Engineer: The site on this ComF family protein is a largely greasy helical surface, with charged residues and loops along its edges. How does a nanobody cover the hydrocarbon while satisfying the polar groups around it?

The target: MPYCSKCGGPIEGKCPRCREKLAFDRARGAFLYEGIVREIISLFKYQGQRKLSDLLAPYLLKPLSELGKPDFIVPLPLHPAKRRKRGFSQTEFLARSLSKLSGLPVRAPLIRVKNTKPQVKLPVEERKNNVRGAFALKEKERIKGKKVILIDDVMTTGHTLSEAARLLKRSGASPVYALVVAIGSMR

The starting nanobody: QVQLVESGGGLVQAGGSLRLSCTASGRTSSIIFLAWFRQAPGKEREFLATVTVLFGLTYYMDSVKGRFTISRDKGKNTVYLQMDSLKPEDTAVYYCTALGSSDPGTQYWGQGTQVTVSS

This is the structural model for those sequences.
């Protein structure tokens, strides 16, 4: 099955995700978001299993190599309310596990300032607006001129990652890539 | 490619036990997760349990935790589902599934085996 050179998702022609002019320059994922992978991601988000991040991180190495070496990796932040409810951030666990394997430093220059609805629960056309303005840059973070890779568990339409990437690029980061465990449906 | 074949289904009385088997063939070295799902008539397919190949980690849905046990035999490329204390609501077609590490990972499904629990 052919895959999109920009977003890494499966395609049967023109990539519907790339029509949206997403702000990240490339994205790659280890798995399709379906079947077992959906269940593993759910366990990862809600059960706080540090061992799952250690299990999953090795499979990010191949798609990471396709993106190339960044200056640092950036876990996509959870809203503080969700982090308090869960007691952890799965993207932080994943980034730290990948850092141990790759030697790449982890930075957290973003905070999430909106507690948005889960993207997978919304119609595709609403997903862009749901995450608009969802992130802010922490003061004193120095990202100008840096190559960064955003880390997340799932990419569906890419709008969440695009919002984070747009902010990083406006602040001088280039390129900005995304690396996810699973690439999901545009539906 | 990976092929999965389930066996061990059948009719059992409530409170009884069954052991399902699923044998994998083909490019089995690429498998990283093995799992069981079920689908009762008129219902959506339901995840039950998974086991990881590399670390042998197991995870269960609450509806079956404590009654069902997933395990594997590396030497035979076989995953098992031991089902104890069976209830009539466990009646379903049980599916074995595997996730491969191919780029991107490919999920494989067996044909399913019927389990019927009589009251």
């Amino acid at each position: 099955m052919p895959y999109c050179s920009k977003c890494g998702g499966p395609i049967e022609g023109k990539c519907p995700r790339c029509r949206e002019k997403l702000a990240f320059d490339r994205a790659r994922g280890a798995f399709l978001y379906e079947g077992i992978v959906r269940e593993i991601i759910s366990l990862f988000k809600y059960q706080g299993q540090r061992k799952l991040s250690d299990l999953l991180a090795p499979y990010l190495l191949k798609p990471l190599s396709e993106l190339g070496k960044p200056d640092f990796i950036v876990p996509l932040p959870l809203h503080p309310a969700k982090r308090r409810k869960r007691g952890f951030s799965q993207t932080e666990f994943l980034a730290r596990s990948l850092s141990k394997l790759s030697g790449l430093p982890v930075r957290a220059p973003l905070i999430r300032v909106k507690n948005t609805k889960p993207q997978v629960k919304l119609p595709v056309e609403e997903r862009k607006n749901n995450v608009r303005g969802a992130f802010a840059l922490k003061e004193k973070e120095r990202i100008k001129g840096k190559k960064v890779i955003l880390i997340d568990d799932v990419m569906t339409t890419g709008h969440t990652l695009s919002e984070a990437a747009r902010l990083l690029k406006r602040s001088g980061a280039s390129p900005v890539y995304a690396l996810v465990v699973a690439i999901g449906s545009m539906r | 490619q990976v092929q999965l074949v389930e066996s061990g289904g059948g009719l059992v009385q409530a409170g009884g036990s069954l052991r399902l088997s699923c044998t994998a063939s083909g490019r089995t070295s690429s498998i990283i997760f093995l799992a069981w799902f079920r689908q009762a008539p008129g219902k959506e397919r339901e995840f039950l349990a998974t086991v990881t190949v590399l670390f042998g980690l197991t995870y269960y849905m609450d509806s079956v935790k404590g009654r069902f046990t997933i395990s594997r035999d590396k030497g035979k490329n076989t995953v098992y589902l031991q089902m104890d204390s069976l209830k009539p609501e466990d009646t379903a077609v049980y599916y074995c599934t595997a996730l491969g590490s191919s780029d991107p990972g490919t999920q494989y499904w067996g044909q399913g085996t019927q389990v019927t629990v009589s009251s």

Analyst: It starts with its CDRs laid across target Ile36, Ile40, Leu55 and Tyr59. All structures and changes in binding here are predictions, not measurements. Numbering is sequential along each chain and follows no antibody scheme.

Engineer: The first candidate is Ala35Ser+Thr97Pro+Gln107Gly. Binder Ala35 in CDR1 and Thr97 and Gln107 in CDR3 all touch target Ile36, and Gln107 hydrogen-bonds to its backbone.

Analyst: It is disfavored by the calculation, and no reliable complex emerges. Glycine gives up that side-chain bond, proline may distort the strand, and serine brings polarity beside hydrocarbon. Any could be responsible.

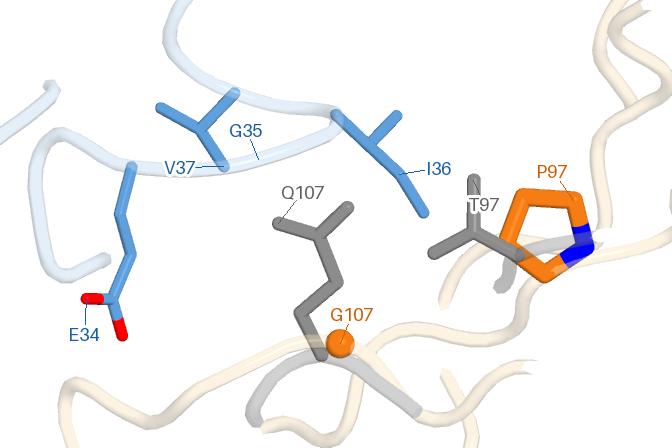
Gln107Gly and Thr97Pro near target Gly35 and Ile36, with old side chains gray, new ones orange and target residues blue. Dashes in these pictures mark polar contacts in a single prediction; only those that persist from model to model count as bonds in the text.

Engineer: What about Leu57Trp+Tyr59Arg+Gly100Val? In CDR2, Leu57 meets target Lys51, and the binder's Tyr59 meets target Leu43, Gln49 and Leu52. Gly100 in CDR3 grazes target Phe31.

Analyst: The calculation disfavors it and leaves the binding mode uncertain. Tryptophan's bulk might be hard to accommodate, but these mutations cannot be judged separately.

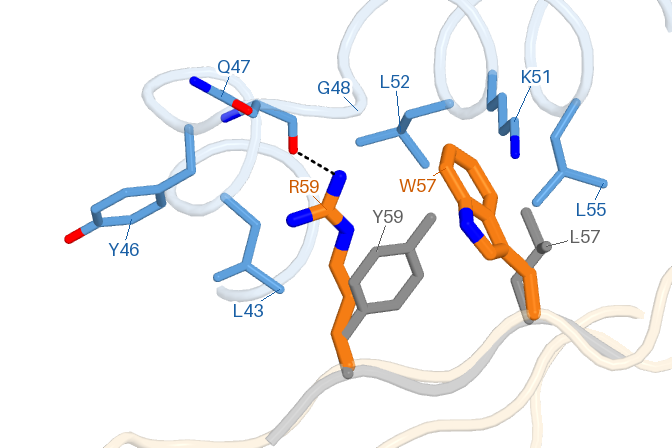
Tyr59Arg and Leu57Trp beside target Leu43, Lys51 and Leu52.

Engineer: Ala98Leu+Ser101Tyr+Gln107Phe is all CDR3. Ala98 only brushes target Ile36, Ser101 touches target Tyr59, and Gln107 has its bond to the target backbone.

Analyst: This is strongly disfavored, with no dependable placement. Phenylalanine cannot replace the glutamine's hydrogen bond, and leucine may crowd the loop's base.

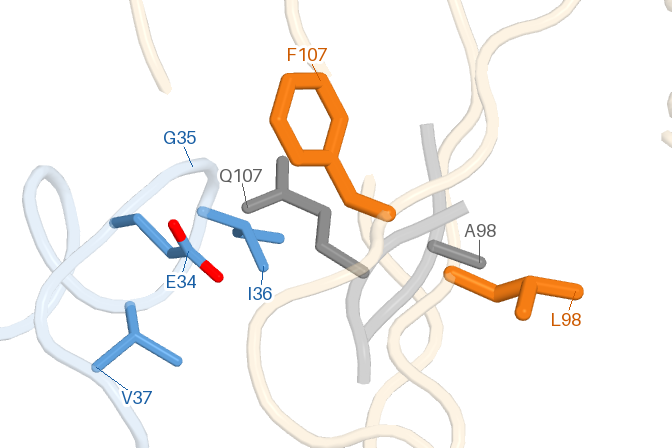
Gln107Phe and Ala98Leu near target Glu34, Gly35, Ile36 and Val37.

Engineer: And Thr50Ile alone? This CDR2 threonine hardly reaches target Ile36 and Ile40.

Analyst: The calculation favors it, so it enters the parent sequence, the best design so far. Ile50 now nestles against both target isoleucines. It keeps threonine's branched shape while exchanging the hydroxyl for a longer hydrocarbon arm, which probably fills a greasy gap.

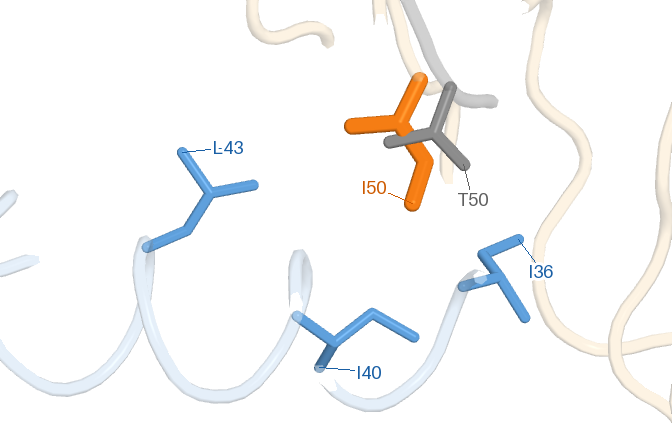
Thr50Ile with target Ile36, Ile40 and Leu43.

Engineer: How does Ile32Val fare? Ile32 in CDR1 rests on target Phe31 and Tyr59.

Analyst: It is disfavored. Valine keeps both partners and its backbone hydrogen-bonds to target Tyr59, but the nanobody shifts. Some contacts form, while binder Phe33 loses target Leu56 and binder Ser101 loses target Tyr59. In this parent, the rearrangement seems to cost more than it returns.

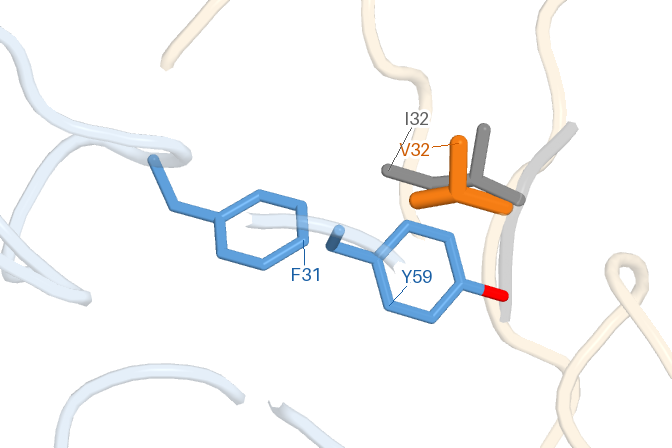
Ile32Val near target Phe31 and Tyr59, with the old binder laid onto the new pose.

Engineer: Take Ser101Leu, at the CDR3 serine touching target Tyr59.

Analyst: The calculation disfavors that. Leucine retains the contact and gains a backbone hydrogen bond to the same tyrosine, yet target Phe31, Gln49 and Lys51 each lose a binder contact. Those losses may outweigh the local gain.

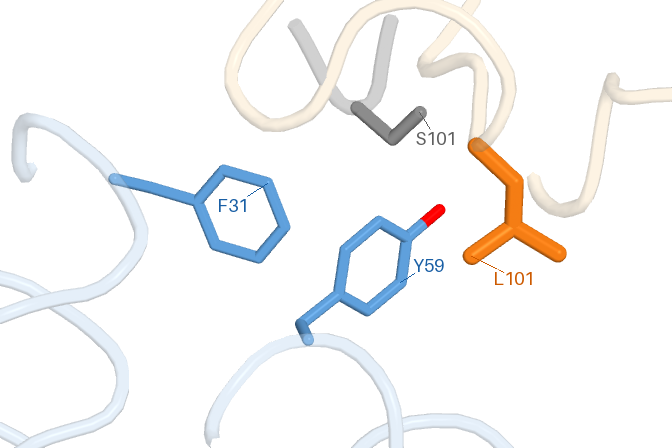
Ser101Leu beside target Phe31 and Tyr59.

Engineer: Phe33Thr+Ala35Val changes CDR1. Phe33 spans target Ile40, Leu52, Leu55 and Leu56, while Ala35 sits against target Ile36.

Analyst: It is disfavored by a wide margin. Thr33 hydrogen-bonds to target Tyr59 but abandons the ring's packing, Val35 scarcely reaches target Ile36, and the pose moves. A polar bond is probably poor compensation for uncovering so much hydrocarbon, though valine may share the blame.

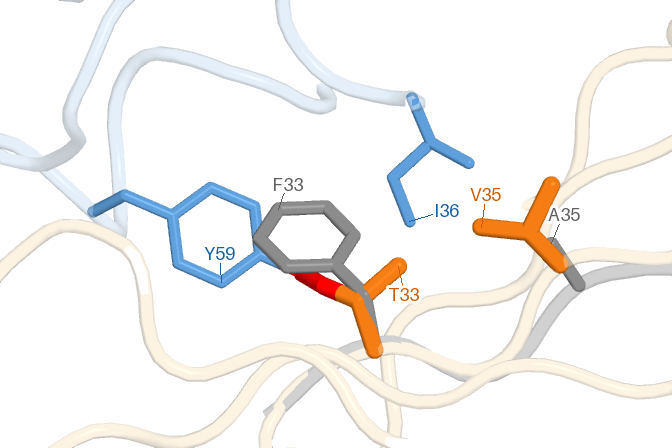
Phe33Thr and Ala35Val near target Ile36 and Tyr59, with the old binder superimposed on the new pose.

Engineer: Consider Phe33Tyr+Ser101Tyr. Phe33 covers that same nonpolar patch, and Ser101 borders target Tyr59.

Analyst: The calculation strongly disfavors the pair and finds no trustworthy arrangement. An added hydroxyl might be awkward among the target's leucines in this setting, but without contacts the cause stays open.

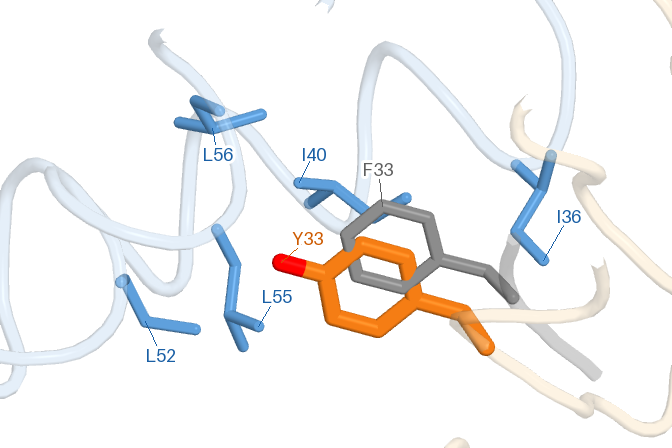
Phe33Tyr with target Ile40, Leu52, Leu55 and Leu56.

Engineer: What of Thr52Val+Ser101Tyr? Thr52 in CDR2 touches target Leu55, and Ser101 still touches target Tyr59.

Analyst: This pair is favored and becomes the parent sequence. Val52 meets target Leu52. Tyr101 lies against target Pro58 and Tyr59 and hydrogen-bonds to the backbone of target Leu55. Binder Ile32 moves over to that leucine, and Ile50 loses target Ile40. Valine plausibly suits the greasy surface, while tyrosine offers both a ring and a polar tip. Since Tyr101 also appears in disfavored candidates, its value seems to depend on the accompanying mutations.

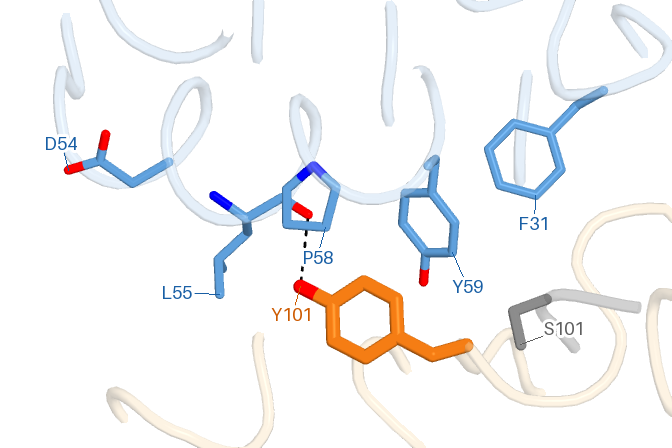
Ser101Tyr beside target Leu55, Pro58 and Tyr59.

Engineer: In CDR3, what does Thr97Lys+Gly100Leu do? Thr97 contacts target Ile36, and the backbone of Gly100 now bonds to target Tyr59.

Analyst: It is heavily disfavored by the calculation, and the complex is left ill-defined. Burying lysine's charge beside an isoleucine is a likely penalty, although the leucine's effect is unknown.

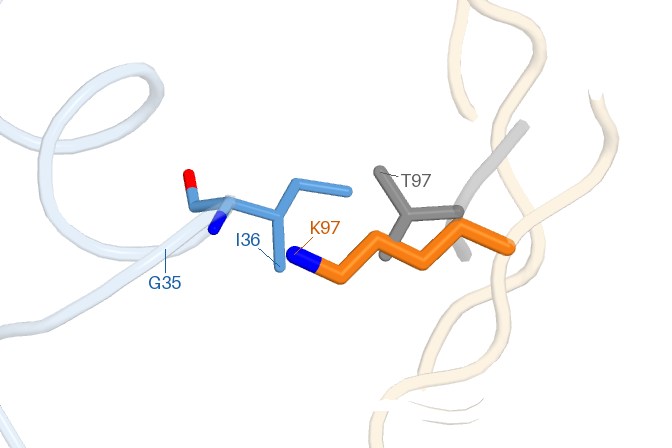
Thr97Lys near target Gly35 and Ile36.

Engineer: How about Ile32Asp+Gln107His? Binder Ile32 leans on target Leu55. Gln107 touches target Ile36 and Val37 and bonds to the backbone at Glu34 and Ile36.

Analyst: The calculation disfavors it. Asp32 stays by target Leu55 and hydrogen-bonds to target Tyr59. His107 keeps in contact with the target but makes neither backbone bond. Glutamine's flexible amide probably fits that backbone better, and a charge beside leucine may also cost something.

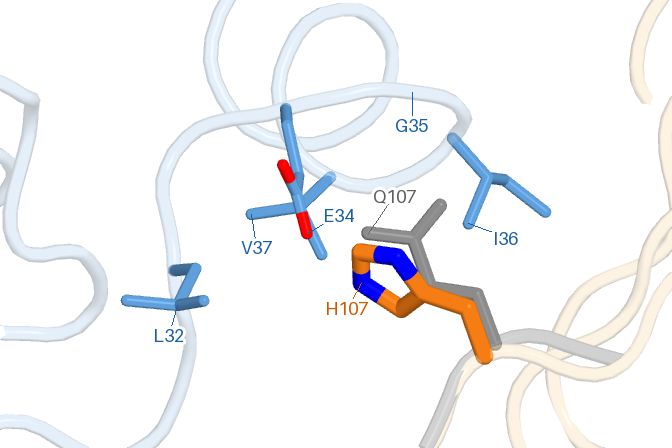
Gln107His with target Glu34, Ile36 and Val37.

Engineer: Ala35Leu+Leu99Asn+Gln107His changes Ala35, against target Ile36; the backbone-binding Gln107; and Leu99, which CDR3 sets among target Phe31, Ile36, Val37 and Ile40.

Analyst: That is sharply disfavored, with no credible docking. Asparagine would put a polar amide into a hydrophobic cluster, and leucine may overfill alanine's space.

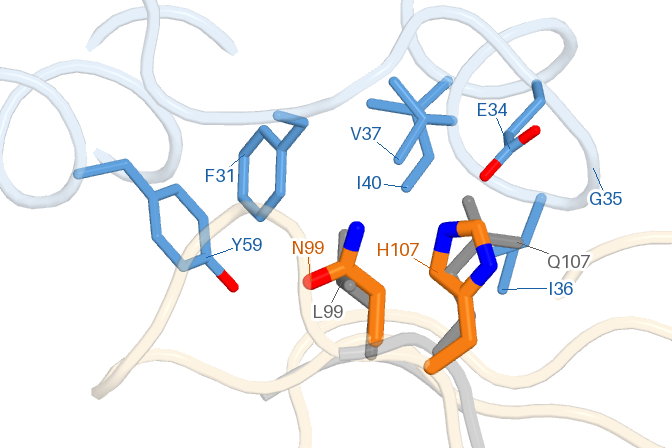
Gln107His and Leu99Asn near target Phe31, Ile36 and Val37, with the variant laid onto the earlier design's pose.

Engineer: And Leu34Met+Leu99Asn+Tyr101Leu? Leu34 in CDR1 skims target Ile36, Leu99 fills that cluster, and Tyr101 reaches target Leu55, Pro58 and Tyr59.

Analyst: The calculation disfavors this strongly too, and cannot place the nanobody with confidence. Leu99Asn recurs, which raises suspicion without isolating it, and removing tyrosine forfeits its hydroxyl's bond.

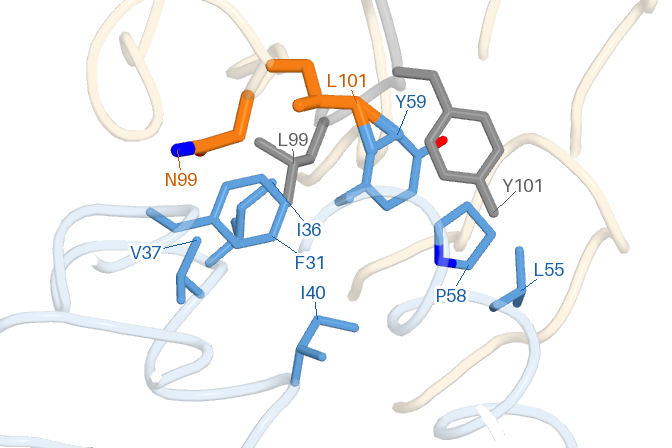
Leu99Asn and Tyr101Leu near target Phe31, Ile40, Pro58 and Tyr59.

Engineer: Phe55Leu+Tyr59Arg is in CDR2. Binder Phe55 touches target Lys51 and Leu55, and binder Tyr59 touches target Leu43.

Analyst: It is favored by the calculation and carried forward. The new leucine keeps both partners, though binder Phe33 loses target Leu55. Arg59 preserves the contact with target Leu43 and forms a salt bridge with target Glu39. Its long stem and charged tip seem suited to this boundary, so its earlier showing may reflect the other mutations or the different parent. Neither change is tested alone.

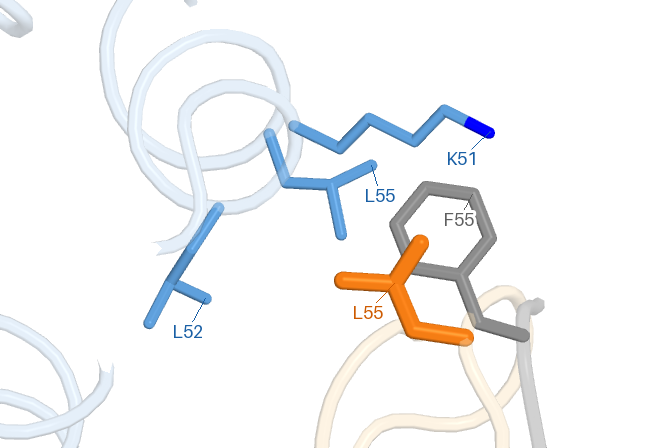
Phe55Leu with target Lys51, Leu52 and Leu55.

Engineer: What happens with Ala35Gln+Ala98Leu? Binder Ala35 abuts target Ile36, and Ala98 lies just within reach of it.

Analyst: It is greatly disfavored, and no convincing complex forms. Every candidate enlarging either alanine is disfavored, which suggests limited room, though other mutations always accompany the change.

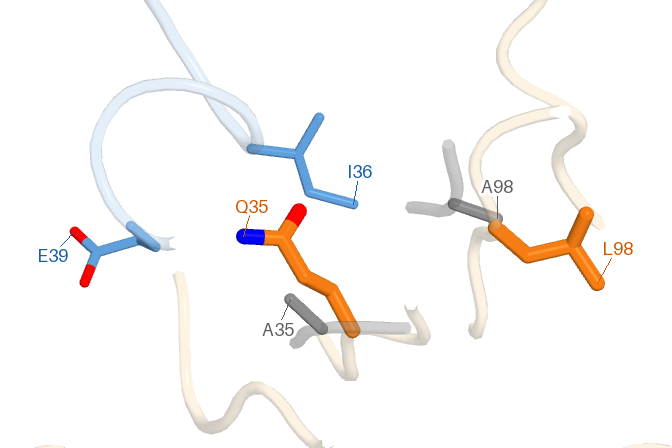
Ala35Gln and Ala98Leu near target Ile36 and Glu39.

Engineer: What about Ile32Val+Phe33Tyr+Gly100Phe? Binder Ile32 touches target Leu55, Phe33 covers target Ile40, Leu52 and Leu56, and Gly100 bonds through its backbone to target Tyr59.

Analyst: The calculation favors the combination, making it the parent sequence. Val32 only grazes target Tyr59, Tyr33 settles against target Ile40 and Tyr59, and Phe100 retains the backbone bond. Binder Ile50 regains target Ile40, while binder Leu57 reaches target Leu52. Ile32Val and Phe33Tyr each appear in an earlier disfavored candidate, so joint repacking in this altered parent may be what helps. The contacts do not explain what the Phe100 ring contributes.

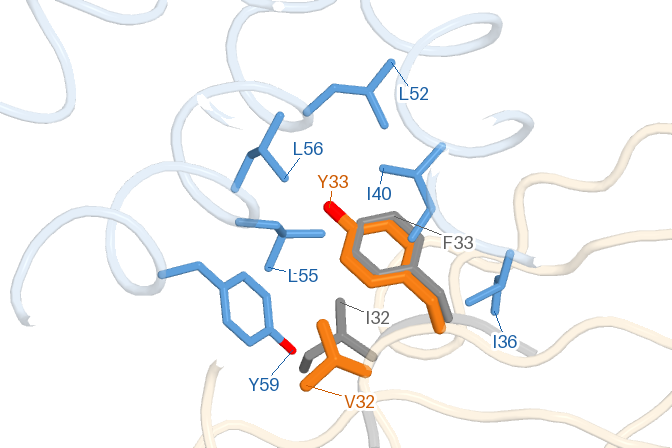
Phe33Tyr and Ile32Val near target Ile40, Leu55 and Tyr59.

Engineer: Which design comes out best overall?

Analyst: That one, carrying Ile32Val+Phe33Tyr+Thr50Ile+Thr52Val+Phe55Leu+Tyr59Arg+Gly100Phe+Ser101Tyr. It is strongly favored over the start, and its interface is predicted with confidence.

Its sequence: QVQLVESGGGLVQAGGSLRLSCTASGRTSSIVYLAWFRQAPGKEREFLAIVVVLLGLTRYMDSVKGRFTISRDKGKNTVYLQMDSLKPEDTAVYYCTALFYSDPGTQYWGQGTQVTVSS

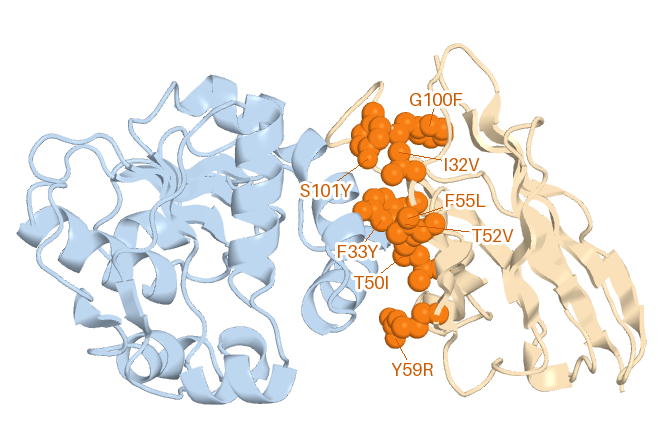
The whole final complex, with the target pale blue, the binder pale orange and side chains that differ from the start as orange spheres.

Engineer: So what does this target want from a binder?

Analyst: The predictions favor hydrophobic cover over target Ile36 and Ile40, supplied by binder Ile50, Leu99 and an aromatic ring at position 33. Ile50 has the clearest support, being favored as a lone mutation. Aliphatic side chains at binder positions 52, 55 and 57 cover target Leu52.

Around that core, they favor well-matched polar groups: binder Gln107 for the target backbone around Glu34 and Ile36, Arg59 for target Glu39, and Tyr101 for the backbone of target Leu55, its ring against target Pro58 and Tyr59.

They weigh against enlarging binder Ala35 or Ala98, putting lysine or proline at 97, making 99 polar, removing the ring at 33 and replacing Gln107. Those cautions come from combined mutations, and a residue disfavored in one setting can still belong to a favored design.